# Designing a minibinder for a Nocardia SnoaL-like protein

Our target is a SnoaL-like domain-containing protein from Nocardia.

Target sequence: MTIPSNFQSNAELDDVELRRQIDKLVEALRAKDLEGVQRQYTTDVVSFDVEPPLQHVGIAAKLENWATVFLLFETVDYEIRDLTFTVGGDVAFGHAFARLHGTLKNGATTTGMWVRATFGMRKIDHTWLIAHDQVSVPFEFHSGKGVVDLEP

Starting binder: SPESGFIGFLMPLIKLSMRQTRARIRRLEENPGSSPDPAADAREVAELKQTLVRLQEVYDYLERKARELQ

The two are predicted to dock like this:
């Protein structure tokens, strides 16, 4: 059976493109390719990370964070699990679990850590880009600690 | 400014790795009589202790960098 290429809904095509952009991010991270990472983000991205400060504004801050990872790691492994997108026009949001692990240049192997990831996506000049992202761990109020050892 | 140079979850990742490495060492040292290969266990403990030293070096670097950004 042949299905014409224009039978896919706009939402289905956008979902494929969004997943491709996240795949490109993962490929760039594994390759330690800062230019590849930069290409997945808007210039004015706003990021919320696990630790202070309250926010990071702009792609320069994002690139410095990954540059530090690439400086310290011999190999970078980055895993995305349960990626889901909801699309509306030129805006989408998504969520997943993400894991960073790998070997350090000084010879140590990390055990990895899972975080919850949320993506705010914008379609700009026909390309889906990350305009906002957040990574988090659950906070355990009674202990006053983030819970860093959970797994999906 | 706090918007640049931050390393968002790398410090807790390294800390978790140290915690899990210490737990592995404790497990190996608590059961020496039940080991099928005590010499291999001793070599693994020595390697894990070296891993802890290396993880601590990275953590100390990150901690210094975080303080410089405050």
């Amino acid at each position: 059976m042949t299905i014409p290429s224009n039978f896919q809904s706009n939402a289905e095509l956008d979902d494929v493109e969004l997943r491709r952009q996240i795949d490109k991010l993962v490929e760039a991270l594994r390759a330690k390719d800062l230019e590849g990472v930069q290409r997945q983000y808007t210039t004015d991205v706003v990021s919320f990370d696990v630790e202070p400060p309250l926010q990071h504004v702009g792609i320069a801050a994002k690139l410095e964070n990954w540059a530090t990872v690439f400086l310290l790691f011999e190999t970078v492994d980055y895993e995305i699990r349960d990626l889901t997108f909801t699309v509306g026009g030129d805006v989408a949001f998504g969520h997943a679990f993400a894991r960073l692990h790998g070997t350090l240049k000084n010879g140590a192997t990390t055990t990895g850590m899972w975080v919850r990831a949320t993506f705010g996506m914008r379609k700009i000049d026909h390309t889906w880009l990350i305009a906002h992202d957040q990574v988090s761990v659950p906070f355990e109020f009674h202990s006053g600690k983030g819970v860093v050892d959970l797994e999906p | 400014s706090p918007e640049s140079g931050f390393i968002g979850f790398l410090m807790p990742l390294i800390k978790l790795s140290m915690r899990q490495t210490r737990a592995r060492i404790r497990r190996l040292e608590e059961n020496p009589g039940s080991s099928p290969d005590p010499a291999a266990d001793a070599r693994e403990v020595a390697e894990l202790k070296q891993t802890l030293v290396r993880l601590q070096e990275v953590y100390d670097y990150l901690e210094r960098k975080a303080r410089e950004l405050q």

Every structure we look at is predicted, and every effect on binding is judged from those modelled interfaces rather than measured.

## S17Q

We begin with S17Q, which is predicted to weaken binding. In the binder's first helix, serine and glutamine both touch the target's T110 and hydrogen-bond to T111. The binder's L13 gains the target's G112, but its Q20 stops resting against T111, so perhaps the longer side chain crowds its neighbor. We keep serine.

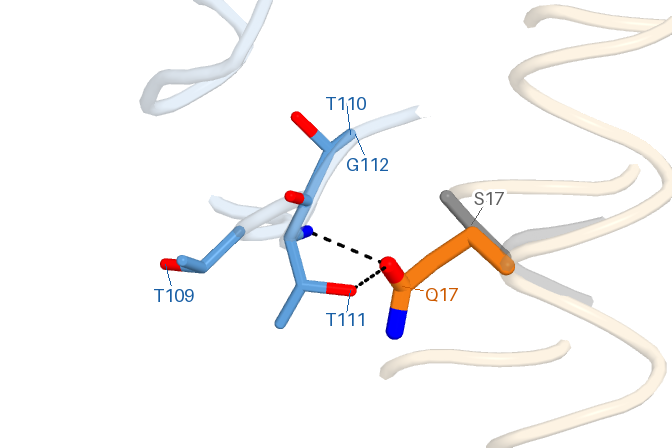
S17Q beside target residues T109 to G112, with the old side chain gray, the new one orange and the target blue. Dashes in these pictures mark polar contacts in a single prediction; the text goes by what most predictions agree on, which may be fewer bonds.

## P12V

P12V is predicted to strengthen binding. Proline, in the first helix, touches the target's E51 and M113; valine keeps M113 and trades E51 for V148, a better chemical match. The binder's G5 and G8 also gain backbone hydrogen bonds to the target's T68 and E51, so removing a helix proline may help this whole stretch settle. This design becomes the running best.

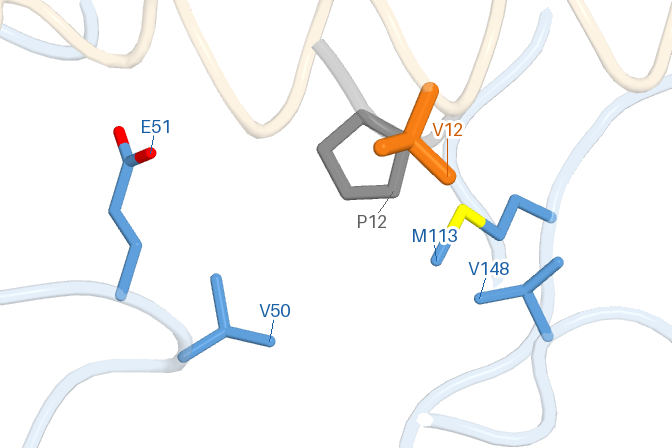
P12V with target residues V50, E51, M113 and V148.

## L13F/L62I

The pair L13F/L62I is predicted to be tolerated, with no real gain. Phenylalanine in the first helix keeps leucine's partners on the target, L100, T110 and M113, and adds F73 and G112. However, the binder's V12 loses M113, which may offset this. In the second helix, isoleucine meets the target's L72 just as leucine does. Neither swap is kept.

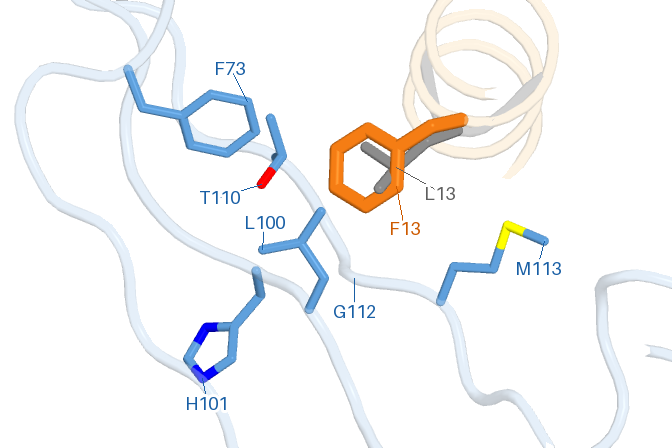
L13F with target residues F73, L100, H101, T110, G112 and M113.

## L16M/R54L

L16M/R54L comes out behind in the prediction. Methionine in the first helix retains the target's V148 and D149 but loses M113, as does the binder's L13. In the second helix, leucine still lies along the target's N106 to A108 loop, but cannot make arginine's side-chain hydrogen bond to the N106 backbone. Either swap could be responsible, and we drop both.

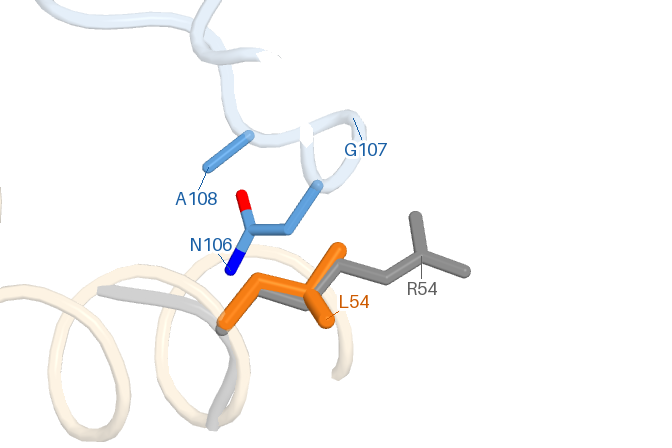
R54L with target residues N106, G107 and A108.

## L16F/L62F

L16F/L62F is predicted to diminish binding sharply. Each ring keeps its leucine's contacts and reaches further, F16 to the target's G112 and F62 to T68. Meanwhile, the binder's Q20 loses its hydrogen bond to T111, F9 leaves L100 and Y61 leaves L72. The extra bulk may shift the helices, though we cannot say which ring matters. Both leucines stay.

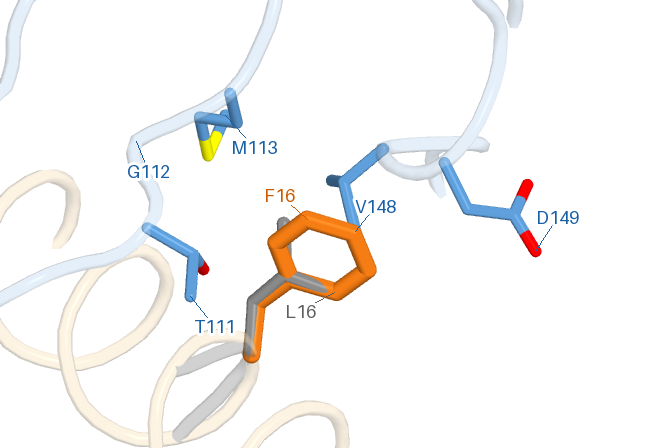
L16F with target residues T111, G112, M113, V148 and D149.

## V58T

With V58T, predicted binding is essentially unchanged. Threonine, similar in shape to valine, preserves the second helix's contact with the target's L104 and adds a hydrogen bond to N106. That bond may only repay the cost of taking a hydroxyl out of water. Valine remains.

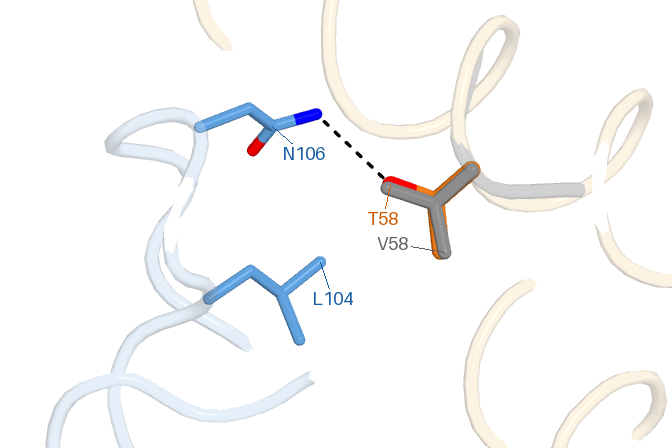
V58T with target residues L104 and N106.

## S1D/F9E

S1D/F9E is predicted to be severely damaging, and the binder can no longer be placed reliably. Its terminal S1 has no stable target contact, whereas F9, in the first helix, nestles among the target's V50, L100 and M113. Putting a charge into that hydrophobic patch is the likelier cause, although neither swap is tested alone. We discard both.

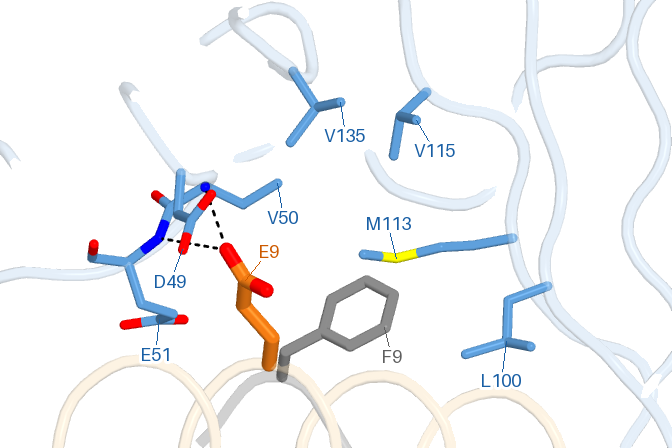
F9E with target residues D49, V50, E51, L100, M113, V115 and V135.

## F6N

F6N is predicted to weaken binding. Here, in the binder's N-terminal loop, phenylalanine lies against the target's D49, N65 and W66. Asparagine touches and hydrogen-bonds to N65 but loses the other partners, presumably because it lacks the ring's broad surface. The running best stands.

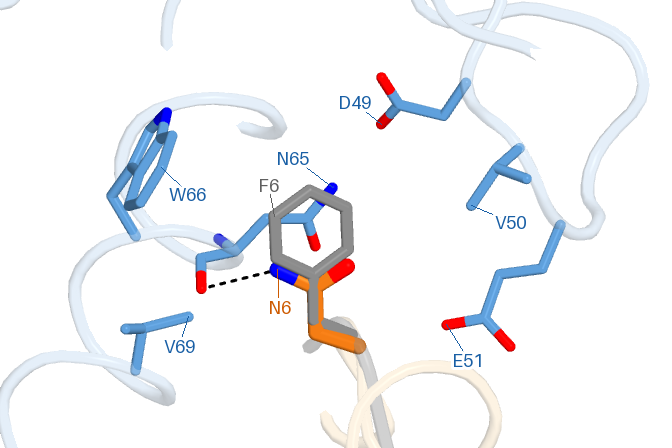
F6N with target residues D49, V50, E51, N65, W66 and V69.

## F6W

F6W is predicted to boost binding. Tryptophan retains phenylalanine's contacts, spreads onto the target's E51 and V69, and hydrogen-bonds to D49. An indole offers both a flat face and a hydrogen-bond donor, which seems to suit this partly polar site. We carry W6 forward alongside V12.

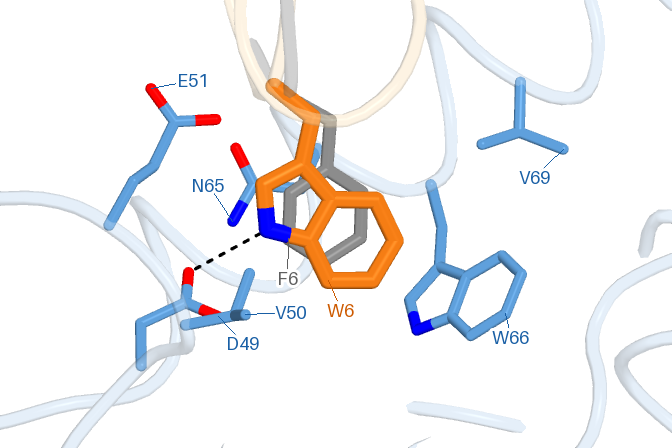
F6W with target residues D49, V50, E51, N65, W66 and V69.

## S4G/I14V

S4G/I14V is predicted to be neutral. Glycine gives up serine's hydrogen bond from the binder's loop to the target's E64 and only grazes T68. In the first helix, shortening isoleucine to valine loses the target's L104. These contacts appear dispensable here, but nothing is gained, so we keep the originals.

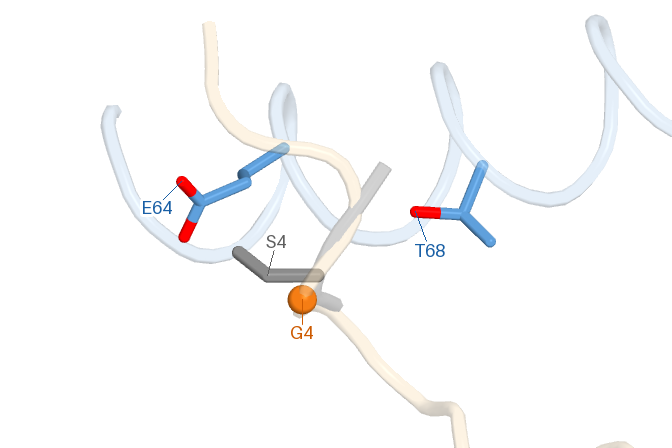
S4G with target residues E64 and T68.

## L10N

L10N is predicted to weaken binding drastically. Leucine in the first helix sits against the target's T68 and V69; with asparagine, the model finds no dependable way to dock the binder. A polar amide is probably a poor substitute on this largely hydrophobic surface. Leucine stays.

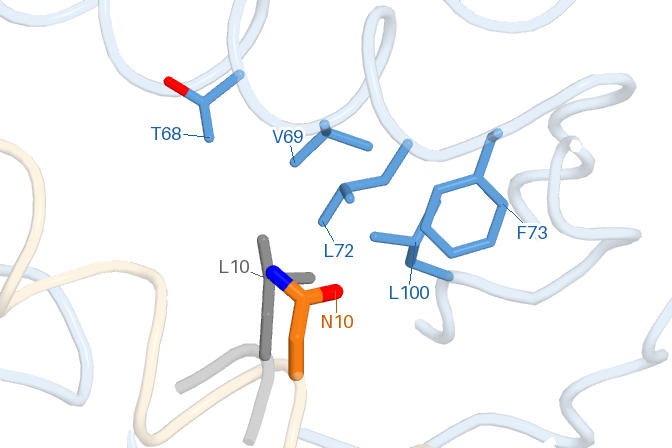
L10N with target residues T68, V69, L72, F73 and L100.

## F9Y

The prediction rates F9Y about level with the running best. Tyrosine preserves the ring's contacts with the target's V50 and M113 and the backbone hydrogen bond to E51, and also touches L100. The patch apparently accommodates a hydroxyl without rewarding it. We continue with phenylalanine.

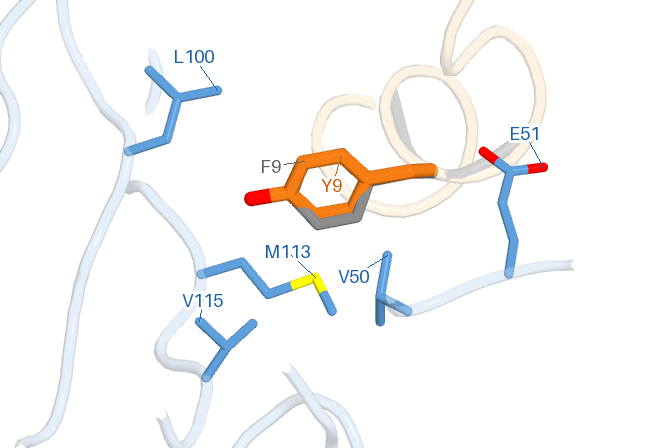
F9Y with target residues V50, E51, L100, M113 and V115.

## P2L

P2L is predicted to be tolerated, without improvement. Near the binder's tip, proline hydrogen-bonds through its backbone to the target's T68. Leucine keeps a backbone bond to T68 and adds contact with A67, which may be too exposed to matter. Proline is retained.

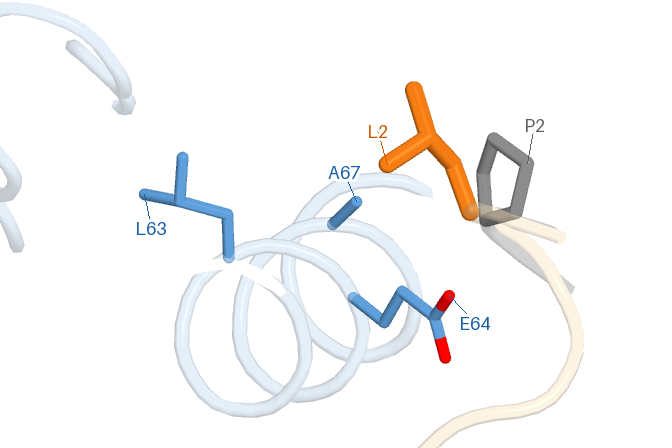
P2L with target residues L63, E64 and A67.

## L55T

L55T falls far behind in the prediction. Leucine in the second helix rests on the target's A108, while threonine only skims A108 and N106. More distant contacts go too, including the binder's V12 with the target's M113. Being shorter, more polar and less helix-friendly, threonine may loosen the whole arrangement. We keep leucine.

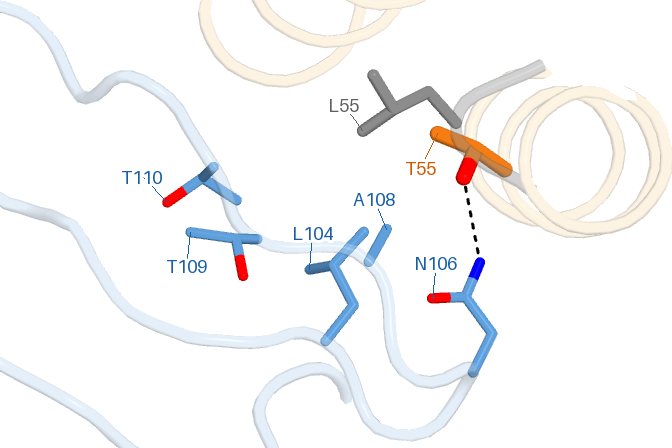
L55T with target residues L104, N106, A108, T109 and T110.

## E3P/T51N

E3P/T51N is predicted to be advantageous. In the binder's loop, glutamate touches the target's L71; proline adds A67 and T68, plus a backbone hydrogen bond to T68. In the second helix, threonine merely brushes the target's A108 and T109, while asparagine settles against both and hydrogen-bonds to the T109 backbone. The binder's R54 does lose its bond to the N106 backbone. Either swap, or both, could supply the gain, and both join the running best.

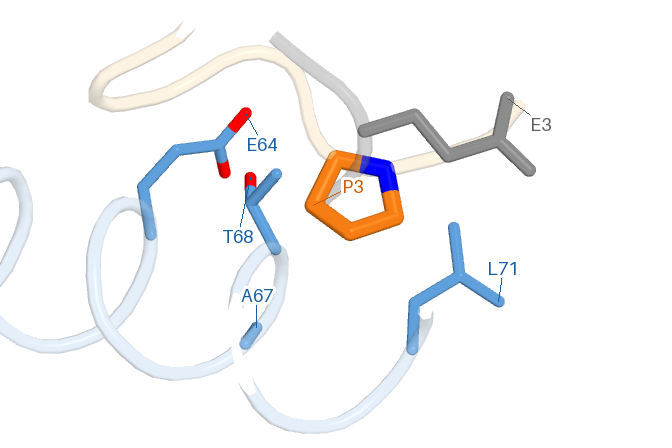
E3P with target residues E64, A67, T68 and L71.

## L10F

L10F is predicted to diminish binding greatly. The ring keeps the target's V69 and reaches L72 and F73, but abandons leucine's contact with T68. The binder's P3 also loses A67 and L71, and S4 loses its backbone bond to E64. This suggests that the ring displaces the N-terminal loop, and we set it aside.

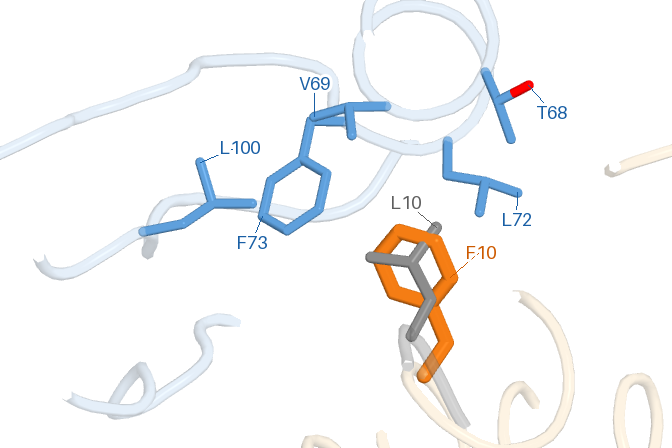
L10F with target residues T68, V69, L72, F73 and L100.

## W6Y

W6Y leaves predicted binding about where it is. Tyrosine loses tryptophan's contacts with the target's W66 and V69, yet keeps N65 and the hydrogen bond to D49, and its backbone bonds to E51. Given the phenylalanine and asparagine results, a ring that can donate to D49 seems to be what counts. Tryptophan stays.

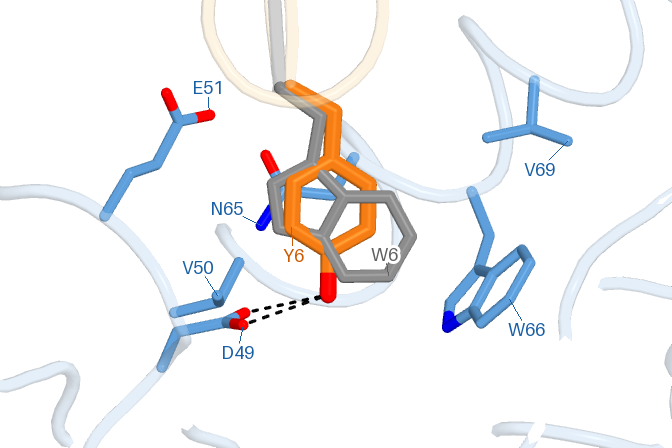
W6Y with target residues D49, V50, E51, N65, W66 and V69.

## L10Y

L10Y is predicted to be highly damaging. Like phenylalanine, tyrosine trades the target's T68 for L72, and the binder's P3 and S4 lose the same contacts. Together with asparagine, these rings suggest that the position needs both leucine's hydrophobicity and its modest size. The swap is dropped.

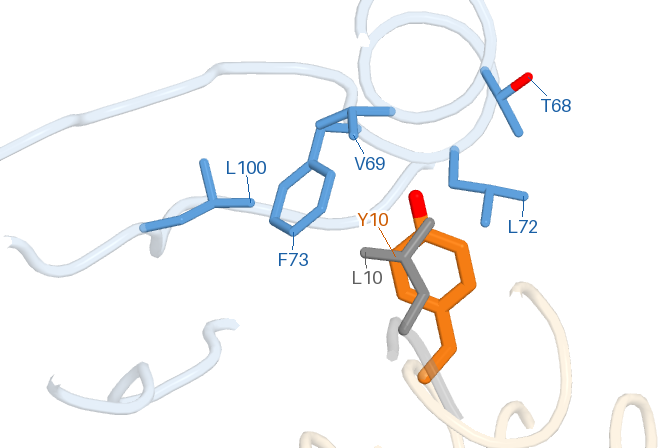
L10Y with target residues T68, V69, L72, F73 and L100.

## What this target wants

The best design carries E3P/F6W/P12V/T51N and is predicted to bind far better than the start, with a confidently modelled interface.

Final binder: SPPSGWIGFLMVLIKLSMRQTRARIRRLEENPGSSPDPAADAREVAELKQNLVRLQEVYDYLERKARELQ

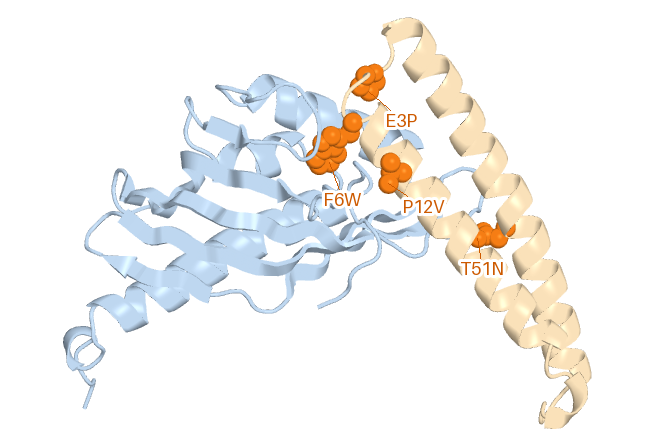
The final complex, with the target pale blue, the binder pale orange and the side chains changed from the start as orange spheres.

In the binder's N-terminal loop, the predictions favor tryptophan or tyrosine at position 6, donating a hydrogen bond to the target's D49. Along the first helix, they favor a hydrophobic face: an aromatic ring at 9 against the target's V50, L100 and M113, leucine at 10 against T68 and V69, and valine at 12 against M113 and V148. The binder's L13 and L16 extend that face, and a small serine at 17 bonds to the target's T111.

In the second helix, the predictions favor leucine at 55 against the target's A108, and accept valine or threonine at 58. They also favor proline at 3 and asparagine at 51, supported only as a pair.

They argue against asparagine at 6, asparagine or an aromatic ring at 10, glutamine at 17, threonine at 55, paired phenylalanines at 16 and 62, and probably a charge at 9. Extra contacts are no guarantee: in these models, a larger side chain often gains new partners while its neighbors lose theirs.